Scientist: The site on this DUF1542 domain-containing protein from Staphylococcus is helical, with aliphatic side chains scattered among charges and amides. How does a binder cover the greasy parts without stranding polar groups away from water?

The target is: MDQAKTTGNTEINNIQPEVVKKSLARQAIDEVAKVKKEKINQMLDATEEEKEAAKQKVDEEVIKAKNNINQATTNDGVNNAKTTGKNTIENIQPEVVKNQKQDKR

The starting 86-residue minibinder is: NHHEKKKKKIKIKLMEILTDLQGMEQDAQPILIYLILQLQQVKNSKKKNKKKIKKIKKAIIIVIIIIIIIKIMKKIVQSMINYVSQ

Co-folded model of the target and the binder:
Amino acid sequence: MDQAKTTGNTEINNIQPEVVKKSLARQAIDEVAKVKKEKINQMLDATEEEKEAAKQKVDEEVIKAKNNINQATTNDGVNNAKTTGKNTIENIQPEVVKNQKQDKR
Amino acid sequence: NHHEKKKKKIKIKLMEILTDLQGMEQDAQPILIYLILQLQQVKNSKKKNKKKIKKIKKAIIIVIIIIIIIKIMKKIVQSMINYVSQ
């Protein structure tokens, strides 16, 4: 599907609003996951092992969020699945052991 | 142990790919149904437009081919998940 001119794309999208909204919702989940992984990578008080475990959890939550988006049957359902997935991913934190900073941050 | 951690990482990556393929398939199926309905409307109208009918038929064939490819990729990825999960 080629990038279409502004006028044509607007008229074509009237056909299946739920399909367009699901695609955008999945993209939003990917973006939130990317940003969250970058923040995890920049944490000073987590070891590389703790960072990798947190990023793996991000990946697992992306899968769950996209499955919920794919299963939604209404626009409100898509929005709720997107918002729930975003909030869950944004709240992920490495499990940091405070007294082990000698070898790694 | 390292082998178990590596297998889990591979499995998660394969599951991500499968989830994306399932979403692409779900996006394509309503497009196919819409095109079939549009073809029926154009064929039933008083002004048959042979050029428009040919364009819609071509679009239907392309979407069917895309859906078939996605189904094959899902089957391959699922088999890889099953193998890694042994």
């Amino acid at each position: 599907m080629d990038q279409a001119k502004t006028t044509g794309n607007t008229e074509i999208n009237n056909i299946q609003p739920e399909v367009v909204k699901k695609s955008l919702a999945r993209q939003a989940i990917d973006e939130v996951a990317k940003v969250k992984k970058e923040k995890i990578n920049q944490m000073l008080d987590a070891t590389e092992e703790e960072k990798e475990a947190a990023k793996q959890k991000v990946d697992e939550e992306v899968i769950k969020a996209k499955n919920n988006i794919n299963q939604a049957t209404t626009n409100d359902g898509v929005n709720n699945a997107k918002t729930t997935g975003k909030n869950t991913i944004e709240n992920i934190q490495p499990e940091v052991v405070k007294n082990q900073k000698q070898d790694k941050r | 142990n390292h082998h178990e951690k590596k297998k889990k990482k591979i499995k998660i990556k394969l599951m991500e790919i499968l989830t994306d393929l399932q979403g692409m398939e779900q996006d394509a199926q309503p497009i196919l149904i819409y095109l079939i309905l549009q073809l029926q409307q154009v064929k039933n109208s008083k002004k048959k437009n042979k050029k428009k009918i040919k364009k819609i038929k071509k679009a239907i064939i392309i979407v069917i081919i895309i859906i078939i490819i996605i189904k094959i990729m899902k089957k391959i990825v699922q088999s890889m998940i099953n193998y890694v999960s042994q």

Colleague: That depends on which side chain meets which patch. All structures and binding effects here are a computational model's plausible guesses, not measurements.

Scientist: What does Lys9Phe/Asp27Pro do to the binder?

Colleague: This variant is expected to be a far weaker binder. Originally, in the binder's first helix, Lys9 grazes target Glu52 and Gln56, while Asp27 rests on target Val19 and forms a salt bridge with Arg26. The variant cannot be placed reliably. Proline removes the charge and may disrupt the helix, though neither edit is isolated.

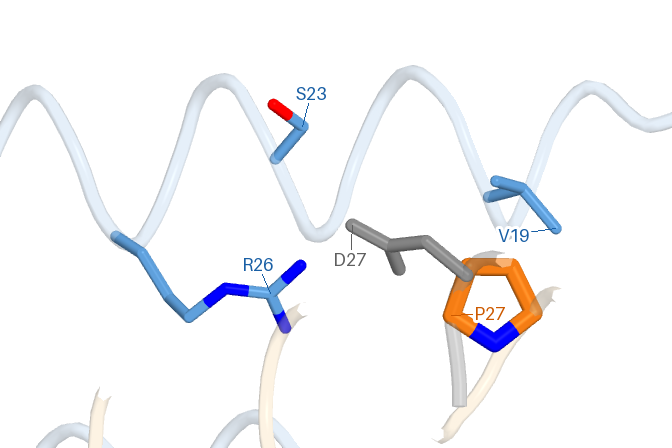
Asp27Pro, overlaid on the earlier pose, with the old side chain gray, the new one orange, and target Val19, Ser23 and Arg26 blue. In every panel, a dashed line is a polar contact in that particular model; the description keeps to bonds found in a majority of the models.

Scientist: And Ile12Thr?

Colleague: A stronger binder is predicted, and it becomes the incumbent. Binder Ile12 lies against target Gln56 and Glu60; threonine hydrogen-bonds to Gln56 and contacts Asp59. A small hydroxyl-bearing residue probably suits this polar patch better than pure hydrocarbon.

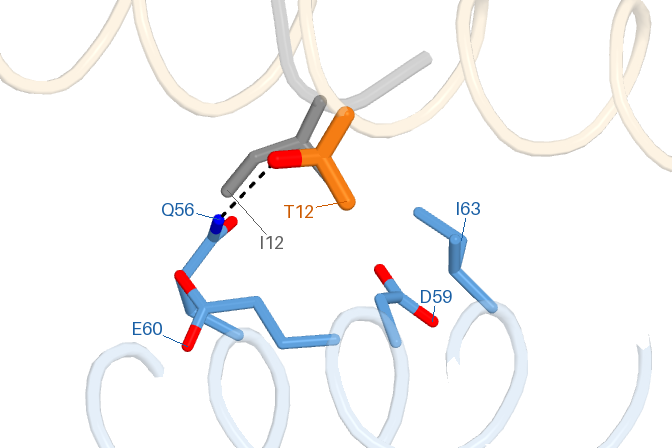
Ile12Thr beside target Gln56, Asp59, Glu60 and Ile63.

Scientist: What about Gln26Asn?

Colleague: Predicted binding is about the same, so the incumbent stays. Binder Gln26 leans on target Asn70, which the shorter amide hardly reaches, apparently at little cost.

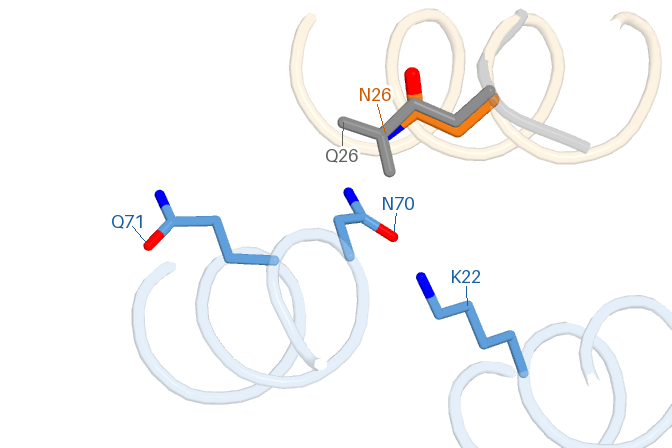
Gln26Asn with target Lys22, Asn70 and Gln71.

Scientist: Lys8Arg/Gln41Asn?

Colleague: No real change is expected, and neither edit is kept. At binder position 8, arginine preserves lysine's contact with target Gln56 and salt bridge to Glu60, so either cation seems to serve. Position 41 gives up only a faint touch on target Ala4 and Gly8.

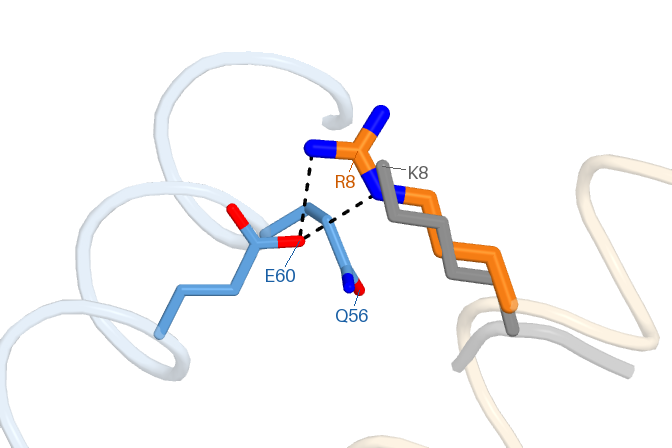
Lys8Arg near target Gln56 and Glu60.

Scientist: How does Gln38Lys fare?

Colleague: It is modelled as level with the incumbent, which stands. The binder side chain trades a glancing contact with target Asn9 for one with Ile12, and its new charge finds no partner.

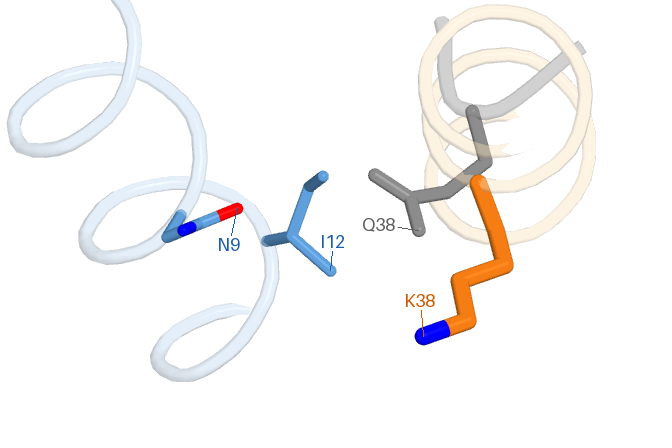
Gln38Lys with target Asn9 and Ile12.

Scientist: What of Lys6Glu/Thr19Val/Ile70Leu?

Colleague: This is expected to be a stronger binder, and all three edits carry forward. Binder Val19 retains threonine's packing against target Lys66 and backbone hydrogen bond to Asn70, and adds contact with Asn67. A methyl replacing the hydroxyl may fit their carbon portions better. Binder position 6 and second-helix position 70 make no lasting target contact before or after, but could contribute indirectly.

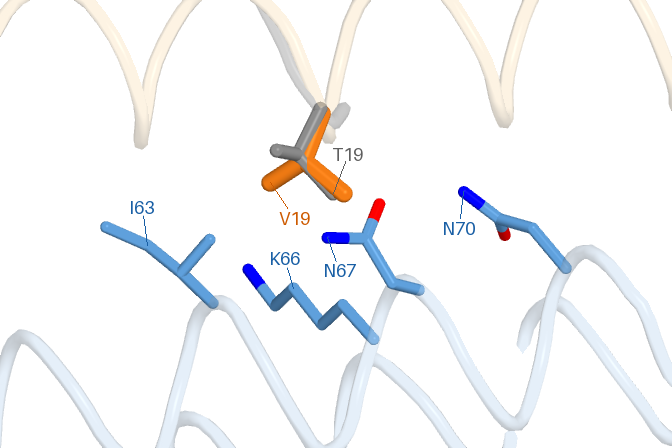
Thr19Val among target Ile63, Lys66, Asn67 and Asn70.

Scientist: And Glu16Lys/Leu37Phe?

Colleague: Computed binding hardly moves, so both are set aside. Binder Glu16 touches target Ile63 and the like-charged Asp59. Lysine keeps those contacts and pairs with Asp59, but approaches target Lys37, while binder Lys9 loses its salt bridge to target Glu52. Binder Phe37 adds target Asn9 to leucine's contact with Ile12. Gains and losses may cancel.

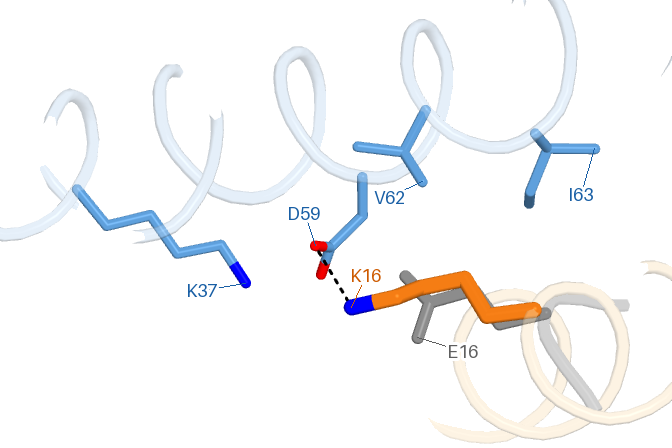
Glu16Lys with target Lys37, Asp59, Val62 and Ile63.

Scientist: What happens with Lys8Asn/Asp20Asn/Leu37Ala?

Colleague: The prediction is a weaker binder, leaving the incumbent in place. Binder position 8 loses its salt bridge to target Glu60, position 20 exchanges its salt bridge to target Lys66 for a hydrogen bond, and position 37 lets go of target Ile12. Binder Glu16 also leaves target Asp59 and nears another acid, Asp30. Any of these could contribute.

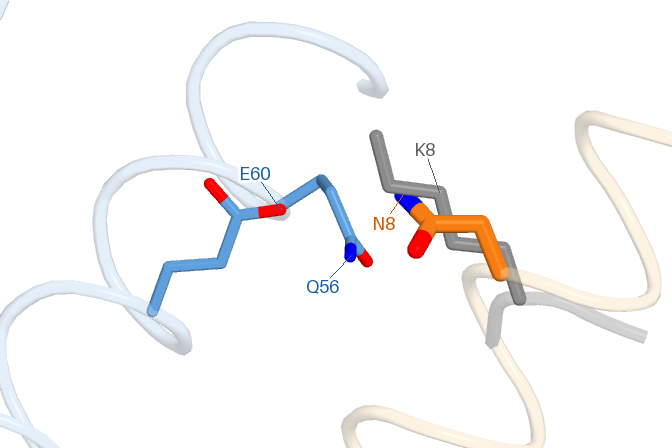
Lys8Asn beside target Gln56 and Glu60.

Scientist: Gln26His?

Colleague: It is expected to bind about equally, and glutamine stays. In the incumbent, binder Gln26 hydrogen-bonds to target Lys22 and the backbone of Asn70. Histidine keeps only the packing against Asn70, suggesting those bonds add little net benefit.

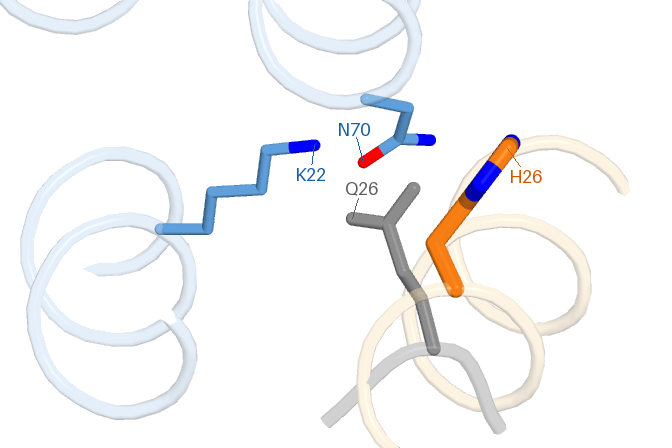
Gln26His near target Lys22 and Asn70.

Scientist: How about Met80Gln?

Colleague: Predicted binding is essentially unchanged, and the edit is dropped. This position lies in the binder's second helix, where neither side chain consistently meets the target.

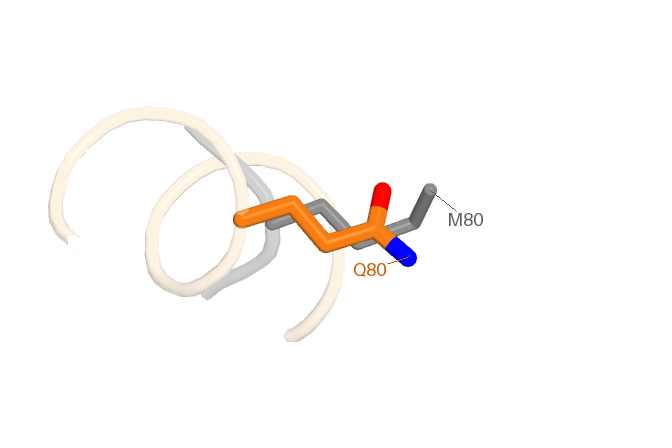
Met80Gln, with no target residue close enough to draw.

Scientist: And Met15Glu/Tyr34Gln/Asn44Tyr?

Colleague: The computed result is roughly a tie, so the incumbent holds. Binder position 15 largely loses its packing against target Ile63. Position 34 moves from target Ile12 to Ile15 and hydrogen-bonds to the backbone of Glu11, while position 44 remains unengaged. New packing by binder Asp20 and Gln38, on target Lys66 and Ile12 respectively, may help offset the losses.

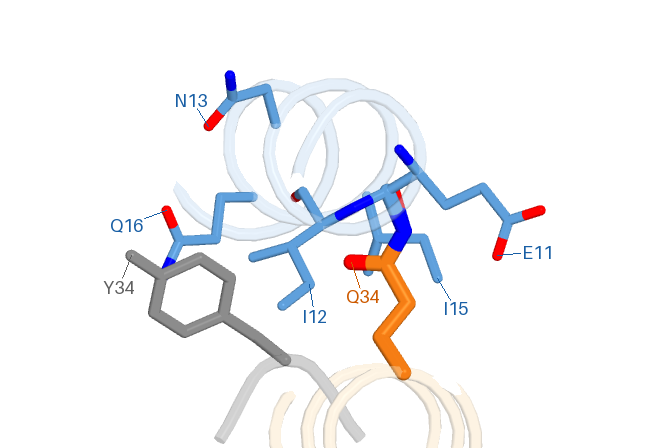
Tyr34Gln with target Glu11, Ile12, Asn13, Ile15 and Gln16.

Scientist: What does Glu16Leu/Gly23Ala give?

Colleague: Neither a stronger nor a weaker binder is expected, and the pair is not adopted. Binder Leu16 removes the like-charge encounter with target Asp59 and covers Val62 as well as Asp59 and Ile63. Binder Ala23 settles against target Arg26, which glycine only skims. However, hydrogen bonds from binder Val19's backbone to target Asn70 and from binder Gln26 to target Lys22 disappear, perhaps because the added methyl alters the fit.

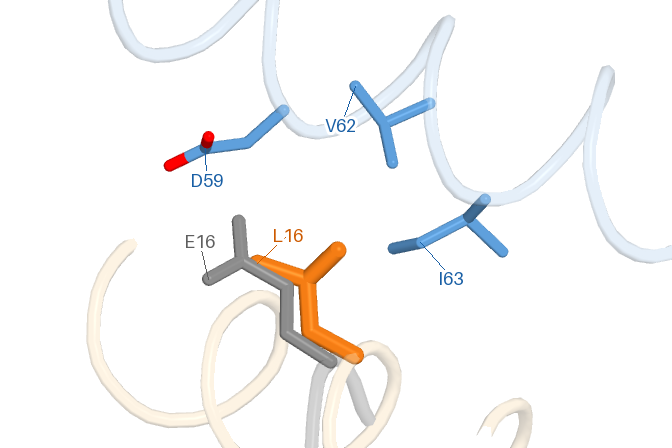
Glu16Leu beside target Asp59, Val62 and Ile63.

Scientist: Gln22Arg/Asp27Gly?

Colleague: That is predicted to be a far weaker binder, and is discarded. Binder position 22 is marginal either way, brushing target Asn70. Gly27 loses the salt bridge to target Arg26 and most contact with target Val19, although binder Asp20 gains packing on target Lys66. The lost ion pair and glycine's poor helix propensity are likely causes, but the new arginine cannot be excluded.

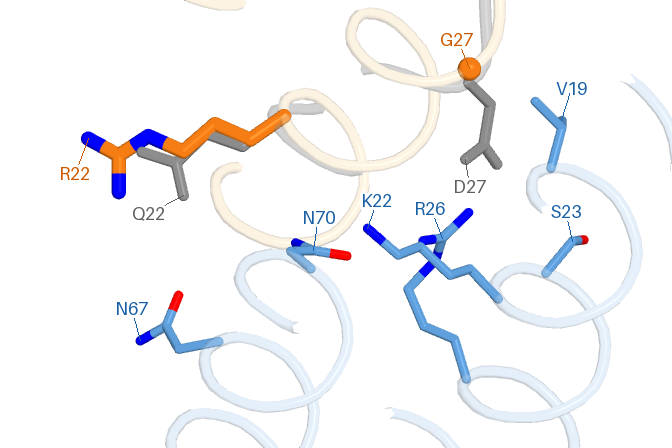
Asp27Gly and Gln22Arg with target Val19, Lys22, Ser23, Arg26, Asn67 and Asn70.

Scientist: What about Thr12Trp/Glu16Lys/Tyr34Thr?

Colleague: Much weaker binding is expected, so the incumbent remains. Binder Trp12 lies on target Glu60 and Ile63 without threonine's hydrogen bond to Gln56. Binder Lys16 again pairs with target Asp59 near Lys37, and position 34 loses target Ile12. The pose shifts: binder Gly23 gains a backbone hydrogen bond to target Arg26, but binder Lys8 and Met15 part from target Glu60 and Ile63. Since earlier variants tolerate Glu16Lys and another edit at 34, tryptophan's bulk is a plausible, unproven cause.

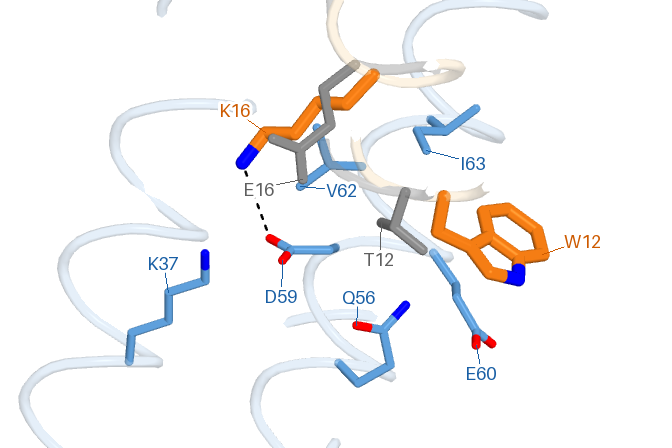
Thr12Trp and Glu16Lys among target Lys37, Gln56, Asp59, Glu60, Val62 and Ile63.

Scientist: And Glu16Leu/Pro30Ala?

Colleague: This variant is expected to be a stronger binder and takes over as incumbent. Binder Leu16 again replaces an acid near target Asp59 with packing across Asp59, Val62 and Ile63, and binder Asp20 gains packing on target Lys66. Binder Ala30 touches target Ile15 and Val19 less than proline does, but probably makes a more regular helix. Glu16Leu brings no predicted gain alongside Gly23Ala, so the partner edit seems to matter, and neither earns sole credit.

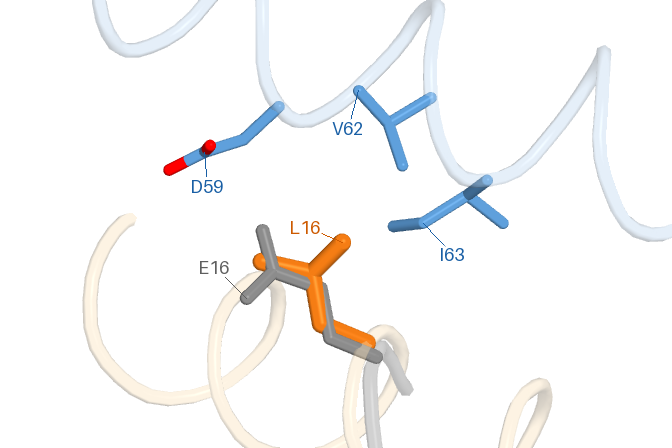
Glu16Leu with target Asp59, Val62 and Ile63.

Scientist: How does Val19Glu/Asp27Val do?

Colleague: A weaker binder is predicted, and neither edit is retained. Binder Glu19 keeps valine's contacts, reaches target Ile63 and adds hydrogen bonds to Asn67 and Asn70. Binder Val27 still meets target Val19 but cannot pair with Arg26. Despite some new packing elsewhere, binder Tyr34 and Leu37 leave target Ile12, and binder Gln26 loses its bond to target Lys22. The missing salt bridge, or the cost of partly burying glutamate, may outweigh the gains.

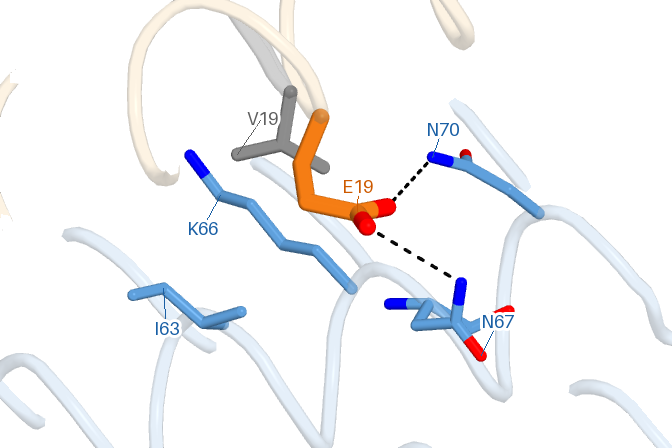
Val19Glu beside target Ile63, Lys66, Asn67 and Asn70.

Scientist: Which design comes out best overall?

Colleague: The one carrying Lys6Glu/Ile12Thr/Glu16Leu/Thr19Val/Pro30Ala/Ile70Leu. It is expected to be a far stronger binder than the start, and its interface is modelled with confidence.

Its sequence is: NHHEKEKKKIKTKLMLILVDLQGMEQDAQAILIYLILQLQQVKNSKKKNKKKIKKIKKAIIIVIIIIIILKIMKKIVQSMINYVSQ

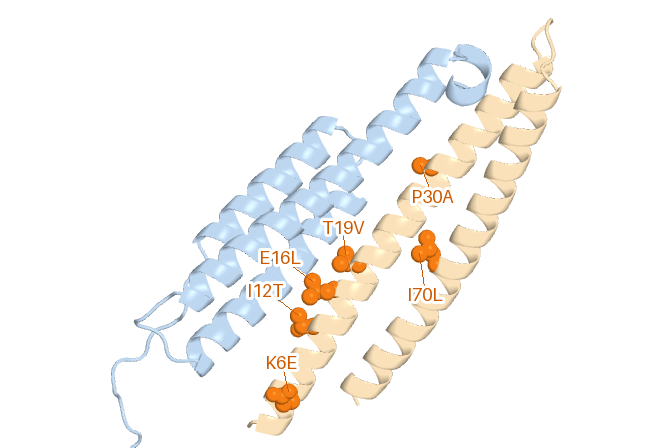
The final complex, with the target pale blue, the binder pale orange, and side chains that differ from the start as orange spheres.

Scientist: So what does this target want from a binder?

Colleague: The predictions favor one long helix with complementary charges along its face: binder Lys8 and Lys9 opposite target Glu60 and Glu52, and binder Asp20 and Asp27 opposite target Lys66 and Arg26. Arginine also appears acceptable at 8. Every variant lacking Asp27 is predicted to be weaker, though each carries another edit.

Between those charges, the clearest preference is for small, polar threonine at binder position 12, bonding to target Gln56. The favored design then lays nonpolar Met15, Leu16 and Val19 over the target stretch from Asp59 to Asn67. Farther along, binder Ile31, Ile33, Tyr34 and Leu37 cover the patch formed by target Ile12, Ile15 and Val19, with binder Tyr34 and Gln41 hydrogen-bonding to target Gln16 and Asn9. Binder positions 26, 38 and 80 tolerate the edits tried.

The combined edits suggest avoiding great bulk at binder position 12, proline or glycine at 27, and neutral replacements for the paired charges. Extra hydrogen bonds alone do not guarantee stronger predicted binding.